# Mutating an antibody Fv against a bacterial leucine-rich repeat protein

The target is a bacterial leucine-rich repeat domain-containing protein. The site spans several of its strands and neighboring loops, mixing charged and nonpolar side chains.

Target sequence: MIKLRNNRISKILGLSKLKDLATLTLSDNEISKIEGLGALTNLKSLVLDGNKITKIEGLGNLSNLNKLQLNNNNITEIKGLENSTELKILTLGGNPINPNLIEKLGGLDDKGYAYDPQKFVNYCR

Starting Fv: VH: EVQLVESGGGLVQPGGSLRLSCAASGFSDFAISSHWVRQAPGKGLEWVASIDLNTDRTSYADSVKGRFTISADTSKNTAYLQMNSLRAEDTAVYYCAREEFDFSPPSGGYDSRFYWGQGTLVTVSS VL: DIQMTQSPSSLSASVGDRVTITCRASQSIDKYFAWYQQKPGKAPKLLIYSISILQSGVPSRFSGSRSGTDFTLTISSLQPEDFATYYCQQYNYGLTFGQGTKVEIK

Computed backbone of the complex, before any changes:
Amino acid sequence: MIKLRNNRISKILGLSKLKDLATLTLSDNEISKIEGLGALTNLKSLVLDGNKITKIEGLGNLSNLNKLQLNNNNITEIKGLENSTELKILTLGGNPINPNLIEKLGGLDDKGYAYDPQKFVNYCR
Amino acid sequence: EVQLVESGGGLVQPGGSLRLSCAASGFSDFAISSHWVRQAPGKGLEWVASIDLNTDRTSYADSVKGRFTISADTSKNTAYLQMNSLRAEDTAVYYCAREEFDFSPPSGGYDSRFYWGQGTLVTVSS
Amino acid sequence: DIQMTQSPSSLSASVGDRVTITCRASQSIDKYFAWYQQKPGKAPKLLIYSISILQSGVPSRFSGSRSGTDFTLTISSLQPEDFATYYCQQYNYGLTFGQGTKVEIK
Repeated sequence: MIKLRNNRISKILGLSKLKDLATLTLSDNEISKIEGLGALTNLKSLVLDGNKITKIEGLGNLSNLNKLQLNNNNITEIKGLENSTELKILTLGGNPINPNLIEKLGGLDDKGYAYDPQKFVNYCR
Repeated sequence: EVQLVESGGGLVQPGGSLRLSCAASGFSDFAISSHWVRQAPGKGLEWVASIDLNTDRTSYADSVKGRFTISADTSKNTAYLQMNSLRAEDTAVYYCAREEFDFSPPSGGYDSRFYWGQGTLVTVSS
Repeated sequence: DIQMTQSPSSLSASVGDRVTITCRASQSIDKYFAWYQQKPGKAPKLLIYSISILQSGVPSRFSGSRSGTDFTLTISSLQPEDFATYYCQQYNYGLTFGQGTKVEIK
């Protein structure tokens, strides 16, 4: 488990050797791009709330991911989730995504949790 | 299954301090938050403090702001409540509660529920 | 702050009666609503979470429902072990509890 909350981190670096890492929390930083995670194939939980992320990307090798939290970023499109077939928890609240698309995919609750994360995953295929 | 055990309660004089602990067993990657809820004798349940176990963001009831501090140590699977400048009105049974995601049917996996400890009594008296 | 107004504050009923307890939220709380049972000297026991999901081990005579911001706990046939105080809880924005409803046997 690695937690680096509120540390003004702008880039995800130096994690490629931690191949057994299951949980990564980088909430409340200044990250704009999801990158540097490709070696973390055992990752189950990724928390990136409160960053500056614009695209859901860089998750293709994370097929064991069950939790992805992306509240309060700058994401505009639902893409990049197609390999997240084990995803059980997804947050996307506070992102500039088309509200009609969000509703079509089952919606988000008041805390930004997707009611049906797999609808978002399947949309990306 | 998550089990919670509070400790650290006792008798203390006004103005004194106590530190409560909430040890959790059955650690889960799906923990959301830890909370302290108190119940004065003959009264209802009153929320005291919360900590988000993923982001470490904290919040407090107005009645305890500036006097109480909630914290968590994930390496020990334990939450804490540091209580300073205690007053007679702080006398209560203090419960810890832990919110976790629920993946069992009929839940779709995004629901959450609370587990509670047995409580620890704090008495503030001269 | 979200307020949870619970009613009635107490009630008396006989074994076998249908009992209804209500709780009104001062604003929308989505599904983040639970019912608890508490007996003297014991911690609160979770009965229902997410409005209507029955906690494992809780008898099926307990049920929960919502209409708008009004939430209802129903005990379809009251049993002697159901003597307790019942609390509602919202957990959408912090935690807020209703004042409690004491259920007494006639």

All structures and outcomes here are unverified computed predictions, not measurements. Numbering is sequential along each chain. Antibody residues are labeled VH or VL, and unlabeled residues are the target's. Each mutant is built on and compared with the template, the best design so far.

## Tyrosine in place of VL Asn92

VL Asn92, in CDR-L3, hydrogen-bonds to Asp110. With tyrosine here, predicted binding appears greatly diminished. No reliable pose emerges, so the cause is uncertain, though the ring may be too bulky. The starting design remains the template.

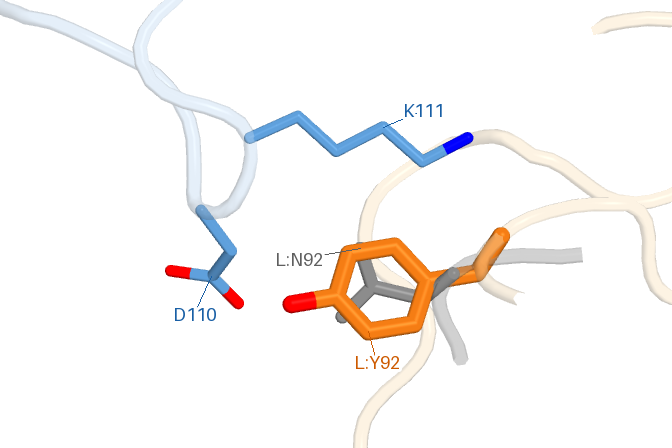
Tyrosine in place of VL Asn92 near Asp110 and Lys111, with the old side chain gray, the new one orange and target residues blue. The close-ups each come from a single predicted structure, whose polar contacts are dashed; a bond that most other predictions lack is treated as absent in the text.

## Aspartate in place of VH Asn54

VH Asn54, in CDR-H2, hydrogen-bonds to Lys67. Modeling suggests that the Fv gains affinity with aspartate. The new residue forms a salt bridge with Lys67 and rests against Val47. It probably helps by adding a complementary charge with almost no change in size. This mutant becomes the template.

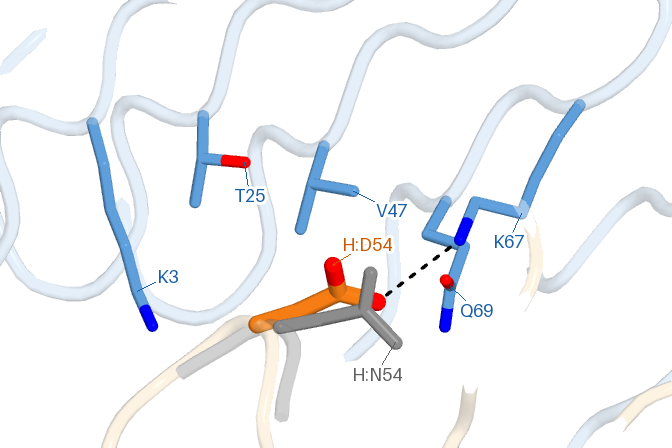
Aspartate in place of VH Asn54, with Lys3, Thr25, Val47, Lys67 and Gln69.

## Arginine in place of VL Lys31

VL Lys31, in CDR-L1, makes no lasting target contact. With arginine, engagement likely intensifies. VL Arg31 forms a salt bridge with Asp109 and lies against Tyr115. Since the charge is unchanged, the longer reach and flat guanidinium group are the plausible advantages. The template takes on this mutation too.

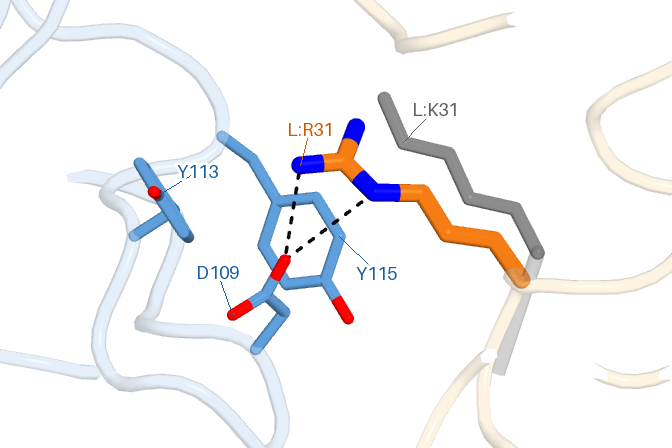
Arginine in place of VL Lys31, with Asp109, Tyr113 and Tyr115.

## Serine in place of VL Tyr32

VL Tyr32, in CDR-L1, hydrogen-bonds to Asp109 and packs against Asp109 and Lys111. The serine mutant ranks far below the template for predicted binding and is dropped. Serine makes no stable contact, and VL Asp30 loses contacts with Asp109 and Asp110. The ring seems both to reach the target and to help seat its loop.

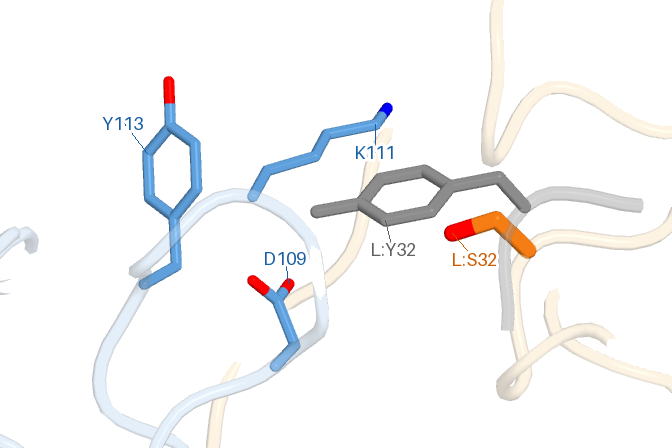
Serine in place of VL Tyr32, with Asp109, Lys111 and Tyr113.

## Aspartate in place of VL Tyr32

Aspartate replaces the same ring that lies against Asp109 and Lys111. In its presence, modeled binding appears sharply reduced. It forms a salt bridge with Lys111, but the ring's packing disappears, as does the bridge from VL Arg31 to Asp109. One new ion pair apparently cannot repay those losses, and the tyrosine stays.

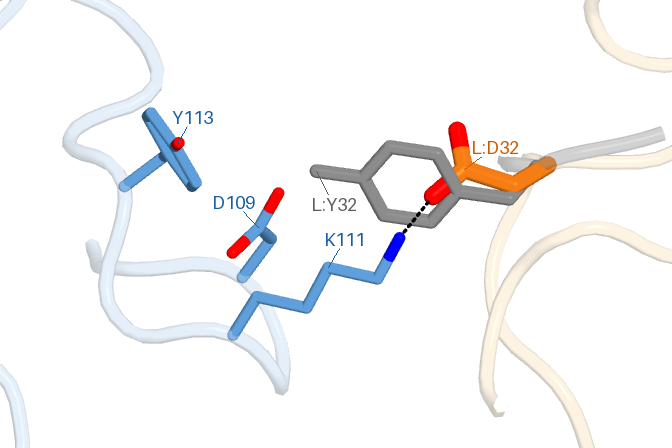
Aspartate in place of VL Tyr32, with Asp109, Lys111 and Tyr113.

## Leucine in place of VH Arg57

VH Arg57, in CDR-H2, forms a salt bridge with Asp28 while pressing against the similarly charged Arg5. Modeling suggests that the Fv retains its affinity with leucine. Only the packing against Arg5 remains, so the lost attraction and the relieved repulsion may cancel. The template is unchanged.

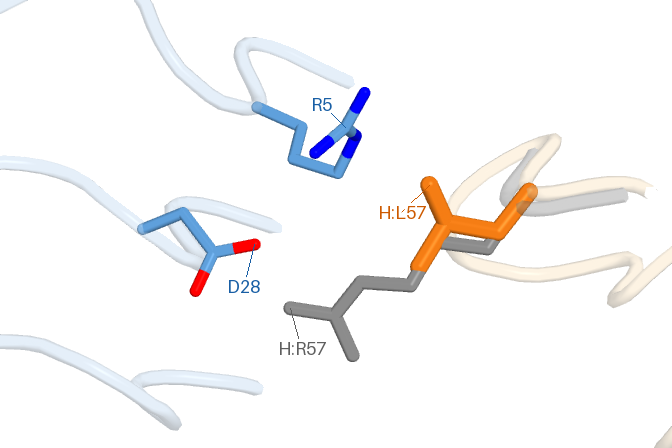
Leucine in place of VH Arg57, with Arg5 and Asp28.

## Isoleucine in place of VH Leu53

VH Leu53, in CDR-H2, makes a backbone hydrogen bond to Lys3. With isoleucine, engagement likely holds steady. The bond persists, as expected when a similar side chain leaves the main chain in place. The template keeps leucine.

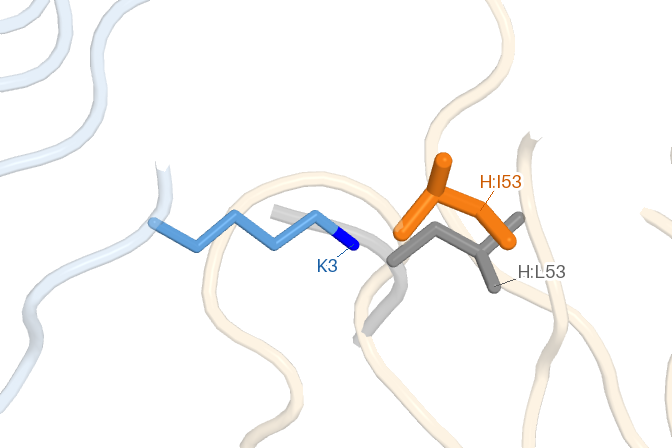
Isoleucine in place of VH Leu53, with Lys3.

## Proline in place of VH Phe103 and aspartate in place of VL Ser28

VH Phe103, in CDR-H3, packs against Lys88 and Ile89, while VL Ser28, in CDR-L1, grazes Asp110. This double mutant ranks far lower for predicted binding and is set aside. Proline only brushes Lys88, VH Phe101 loses its contact with Tyr113, and the new aspartate sits near the negative Asp110. Lost packing, an altered loop and repulsion could each contribute.

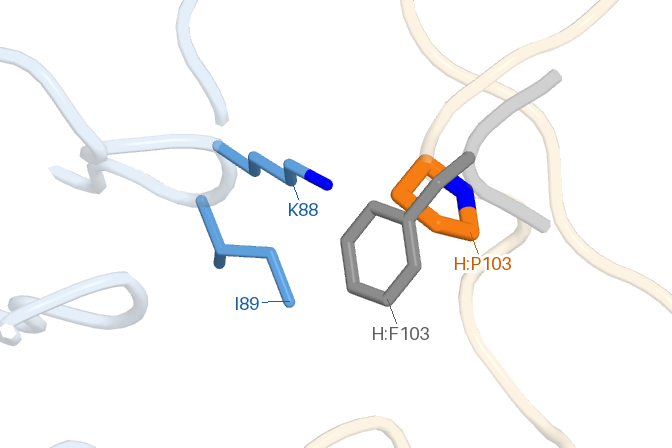
Proline in place of VH Phe103, with Lys88 and Ile89.

## Glutamate in place of VL Tyr32

Glutamate, longer than aspartate, replaces the tyrosine that contacts Asp109 and Lys111. Predicted binding appears much weaker, so the template stands. There is no trustworthy pose to inspect, but all three replacements remove the ring, suggesting that its broad surface matters.

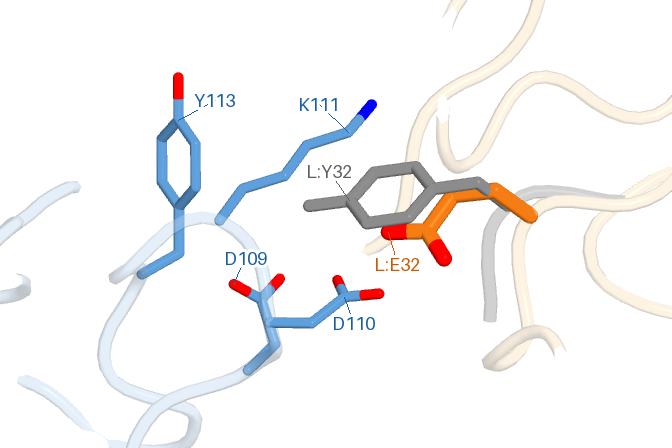
Glutamate in place of VL Tyr32, with Asp109, Asp110, Lys111 and Tyr113.

## Lysine in place of VH Leu53 and arginine in place of VH Asp54

VH Leu53 bonds through its backbone to Lys3, and VH Asp54 contacts Val47 and pairs with Lys67. Modeling suggests that the Fv loses much of its affinity with these mutations, and neither is kept. The pose is unresolved. Two positive side chains facing Lys3 and Lys67 plausibly cause repulsion, though their effects cannot be separated.

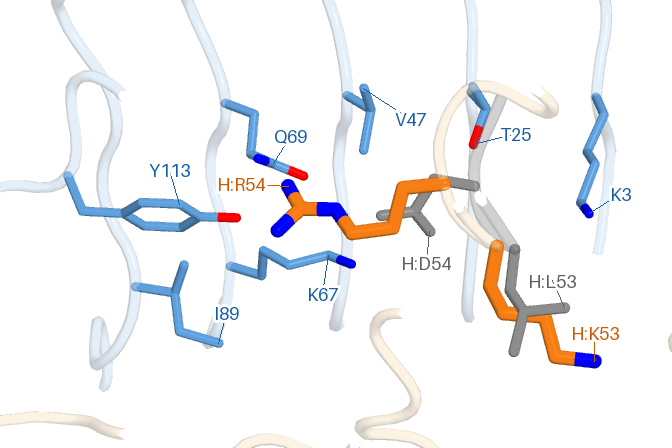
Lysine and arginine in place of VH Leu53 and VH Asp54, laid onto the template's pose, with target residues including Lys3, Val47 and Lys67.

## Aspartate in place of VH Tyr110

VH Tyr110, in CDR-H3, packs against Tyr113. With aspartate, engagement likely fades. The short acid merely skims Lys88, Ala114 and Tyr115, and is probably a poor substitute for contact between aromatic rings. The template retains tyrosine.

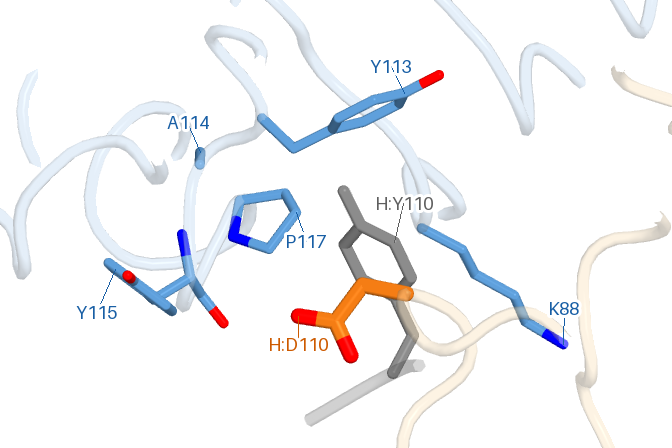
Aspartate in place of VH Tyr110, with Lys88, Tyr113, Ala114, Tyr115 and Pro117.

## Tryptophan in place of VH Thr55 and threonine in place of VH Arg57

In CDR-H2, VH Thr55 lightly touches Arg5 and Ser27, while VH Arg57 lies against Arg5 and pairs with Asp28. The mutant ranks below the template for predicted binding and is discarded. Tryptophan spreads over Arg5, Ser27, Asp28, Asp49 and Gly50, with hydrogen bonds to Arg5 and Asp49, whereas threonine loses touch with the target. The contacts do not clearly explain the decline, especially as losing the Asp28 bridge was tolerated with leucine.

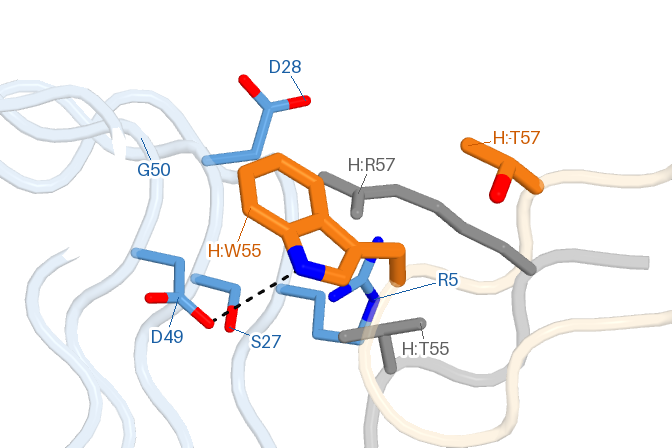
Tryptophan and threonine in place of VH Thr55 and VH Arg57, with Arg5, Ser27, Asp28, Asp49 and Gly50.

## Leucine in place of VH Phe103

VH Phe103 covers Lys88 and Ile89. In the presence of leucine, modeled binding appears unaffected. Leucine reaches both residues, suggesting that nonpolar bulk suffices without an aromatic ring. With nothing gained, phenylalanine stays.

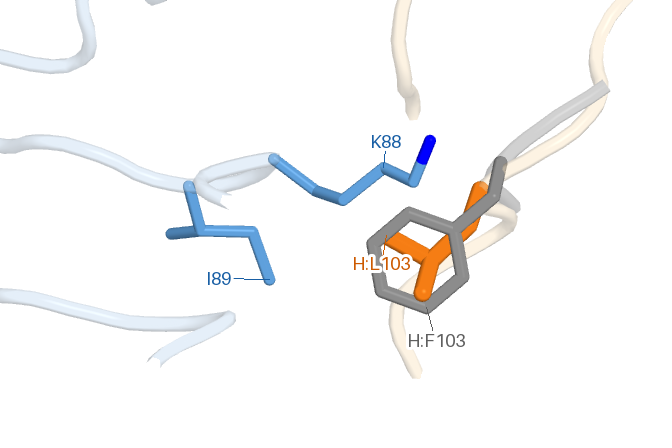
Leucine in place of VH Phe103, with Lys88 and Ile89.

## Tyrosine in place of VL Arg31

VL Arg31 pairs with Asp109 and leans on Tyr115. Modeling suggests a large loss of affinity with tyrosine, so arginine remains. The ring finds no steady partner, and both flanking VL residues lose some packing. Like lysine, tyrosine apparently cannot reproduce arginine's combination of charge and shape.

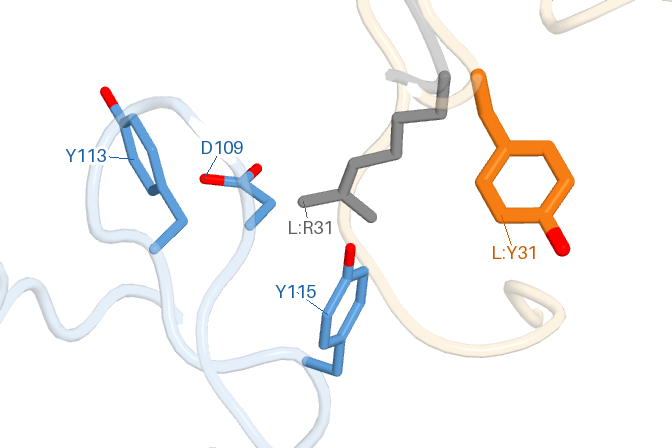
Tyrosine in place of VL Arg31, with Asp109, Tyr113 and Tyr115.

## Glutamate in place of VL Asp30

VL Asp30, in CDR-L1, lies against Asp109 and Asp110 despite sharing their charge, and hydrogen-bonds to Tyr115 and the Asp110 backbone. With glutamate, engagement likely weakens. These contacts largely survive, but VL Arg31 loses its salt bridge and VL Tyr32 its packing against Lys111. The extra methylene may nudge the loop out of position. The template keeps aspartate.

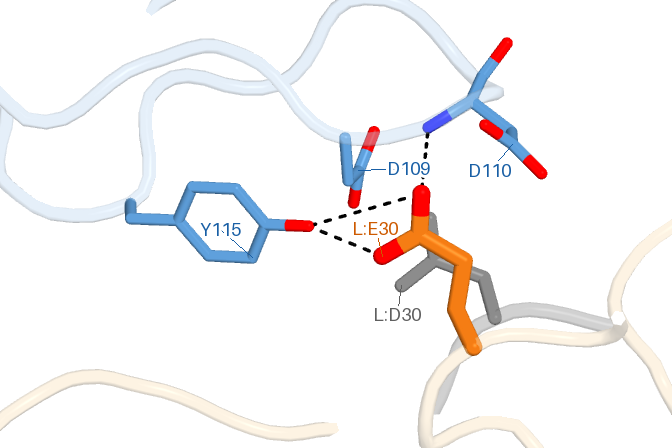
Glutamate in place of VL Asp30, with Asp109, Asp110 and Tyr115.

## Threonine in place of VL Ser28 and leucine in place of VL Asn92

VL Ser28 grazes Asp110, and VL Asn92 hydrogen-bonds to it. This mutant ranks above the template for predicted binding, and both mutations are adopted. Threonine still makes only glancing contact. Leucine packs against Asp110 and Lys111, and its backbone hydrogen-bonds to Lys111. It may fit where the larger tyrosine could not, but neither mutation is tested alone, so the credit cannot be assigned.

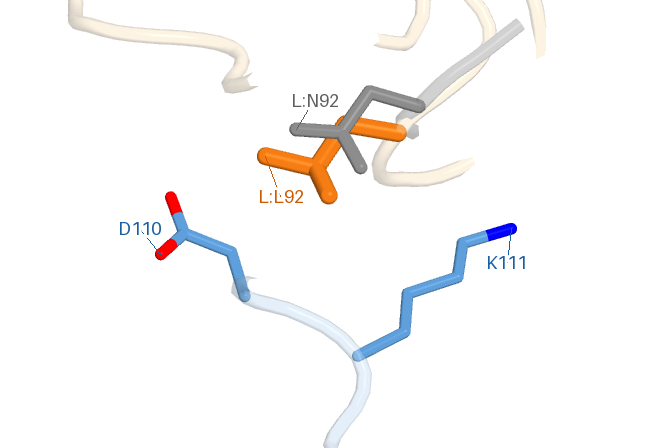
Leucine in place of VL Asn92, with Asp110 and Lys111.

## The resulting design

The best design carries VH Asp54 with VL Thr28, Arg31 and Leu92. Its predicted binding far surpasses that of the starting Fv, and its interface is modeled with confidence.

Final Fv: VH: EVQLVESGGGLVQPGGSLRLSCAASGFSDFAISSHWVRQAPGKGLEWVASIDLDTDRTSYADSVKGRFTISADTSKNTAYLQMNSLRAEDTAVYYCAREEFDFSPPSGGYDSRFYWGQGTLVTVSS VL: DIQMTQSPSSLSASVGDRVTITCRASQTIDRYFAWYQQKPGKAPKLLIYSISILQSGVPSRFSGSRSGTDFTLTISSLQPEDFATYYCQQYLYGLTFGQGTKVEIK

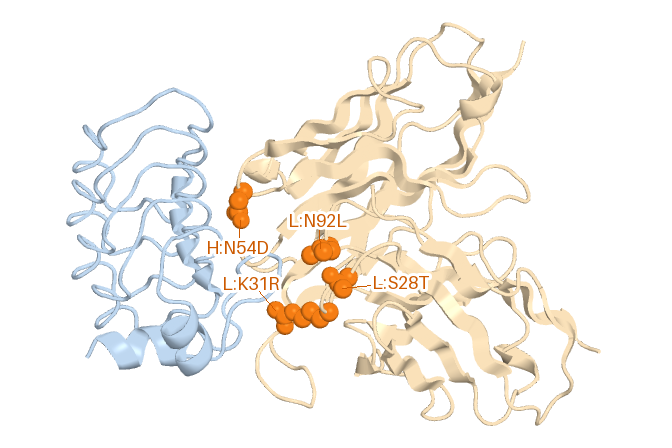
The final complex, with the target pale blue, the Fv pale orange and side chains that differ from the start as orange spheres.

## What this target wants from a binder

Along the loop from Asp109 to Tyr115, the predictions favor a closely fitted CDR-L1: a short aspartate at VL position 30, arginine at 31 and tyrosine at 32. Leucine at VL 92 is favored together with threonine at VL 28.

Facing Lys67, they favor aspartate at VH 54. In CDR-H3, they favor tyrosine at VH 110 against Tyr113, and phenylalanine or leucine at VH 103 over Lys88 and Ile89. There is some latitude at VH 53, which accepts isoleucine, and VH 57, which accepts leucine.

The predictions argue against trading interface tyrosines for small or acidic residues, placing tyrosine at VL 31 or 92, lengthening VL Asp30, and putting positive charges at both VH 53 and 54. Added contacts alone do not guarantee better predicted binding, so each mutation should also be judged by what its neighbors keep.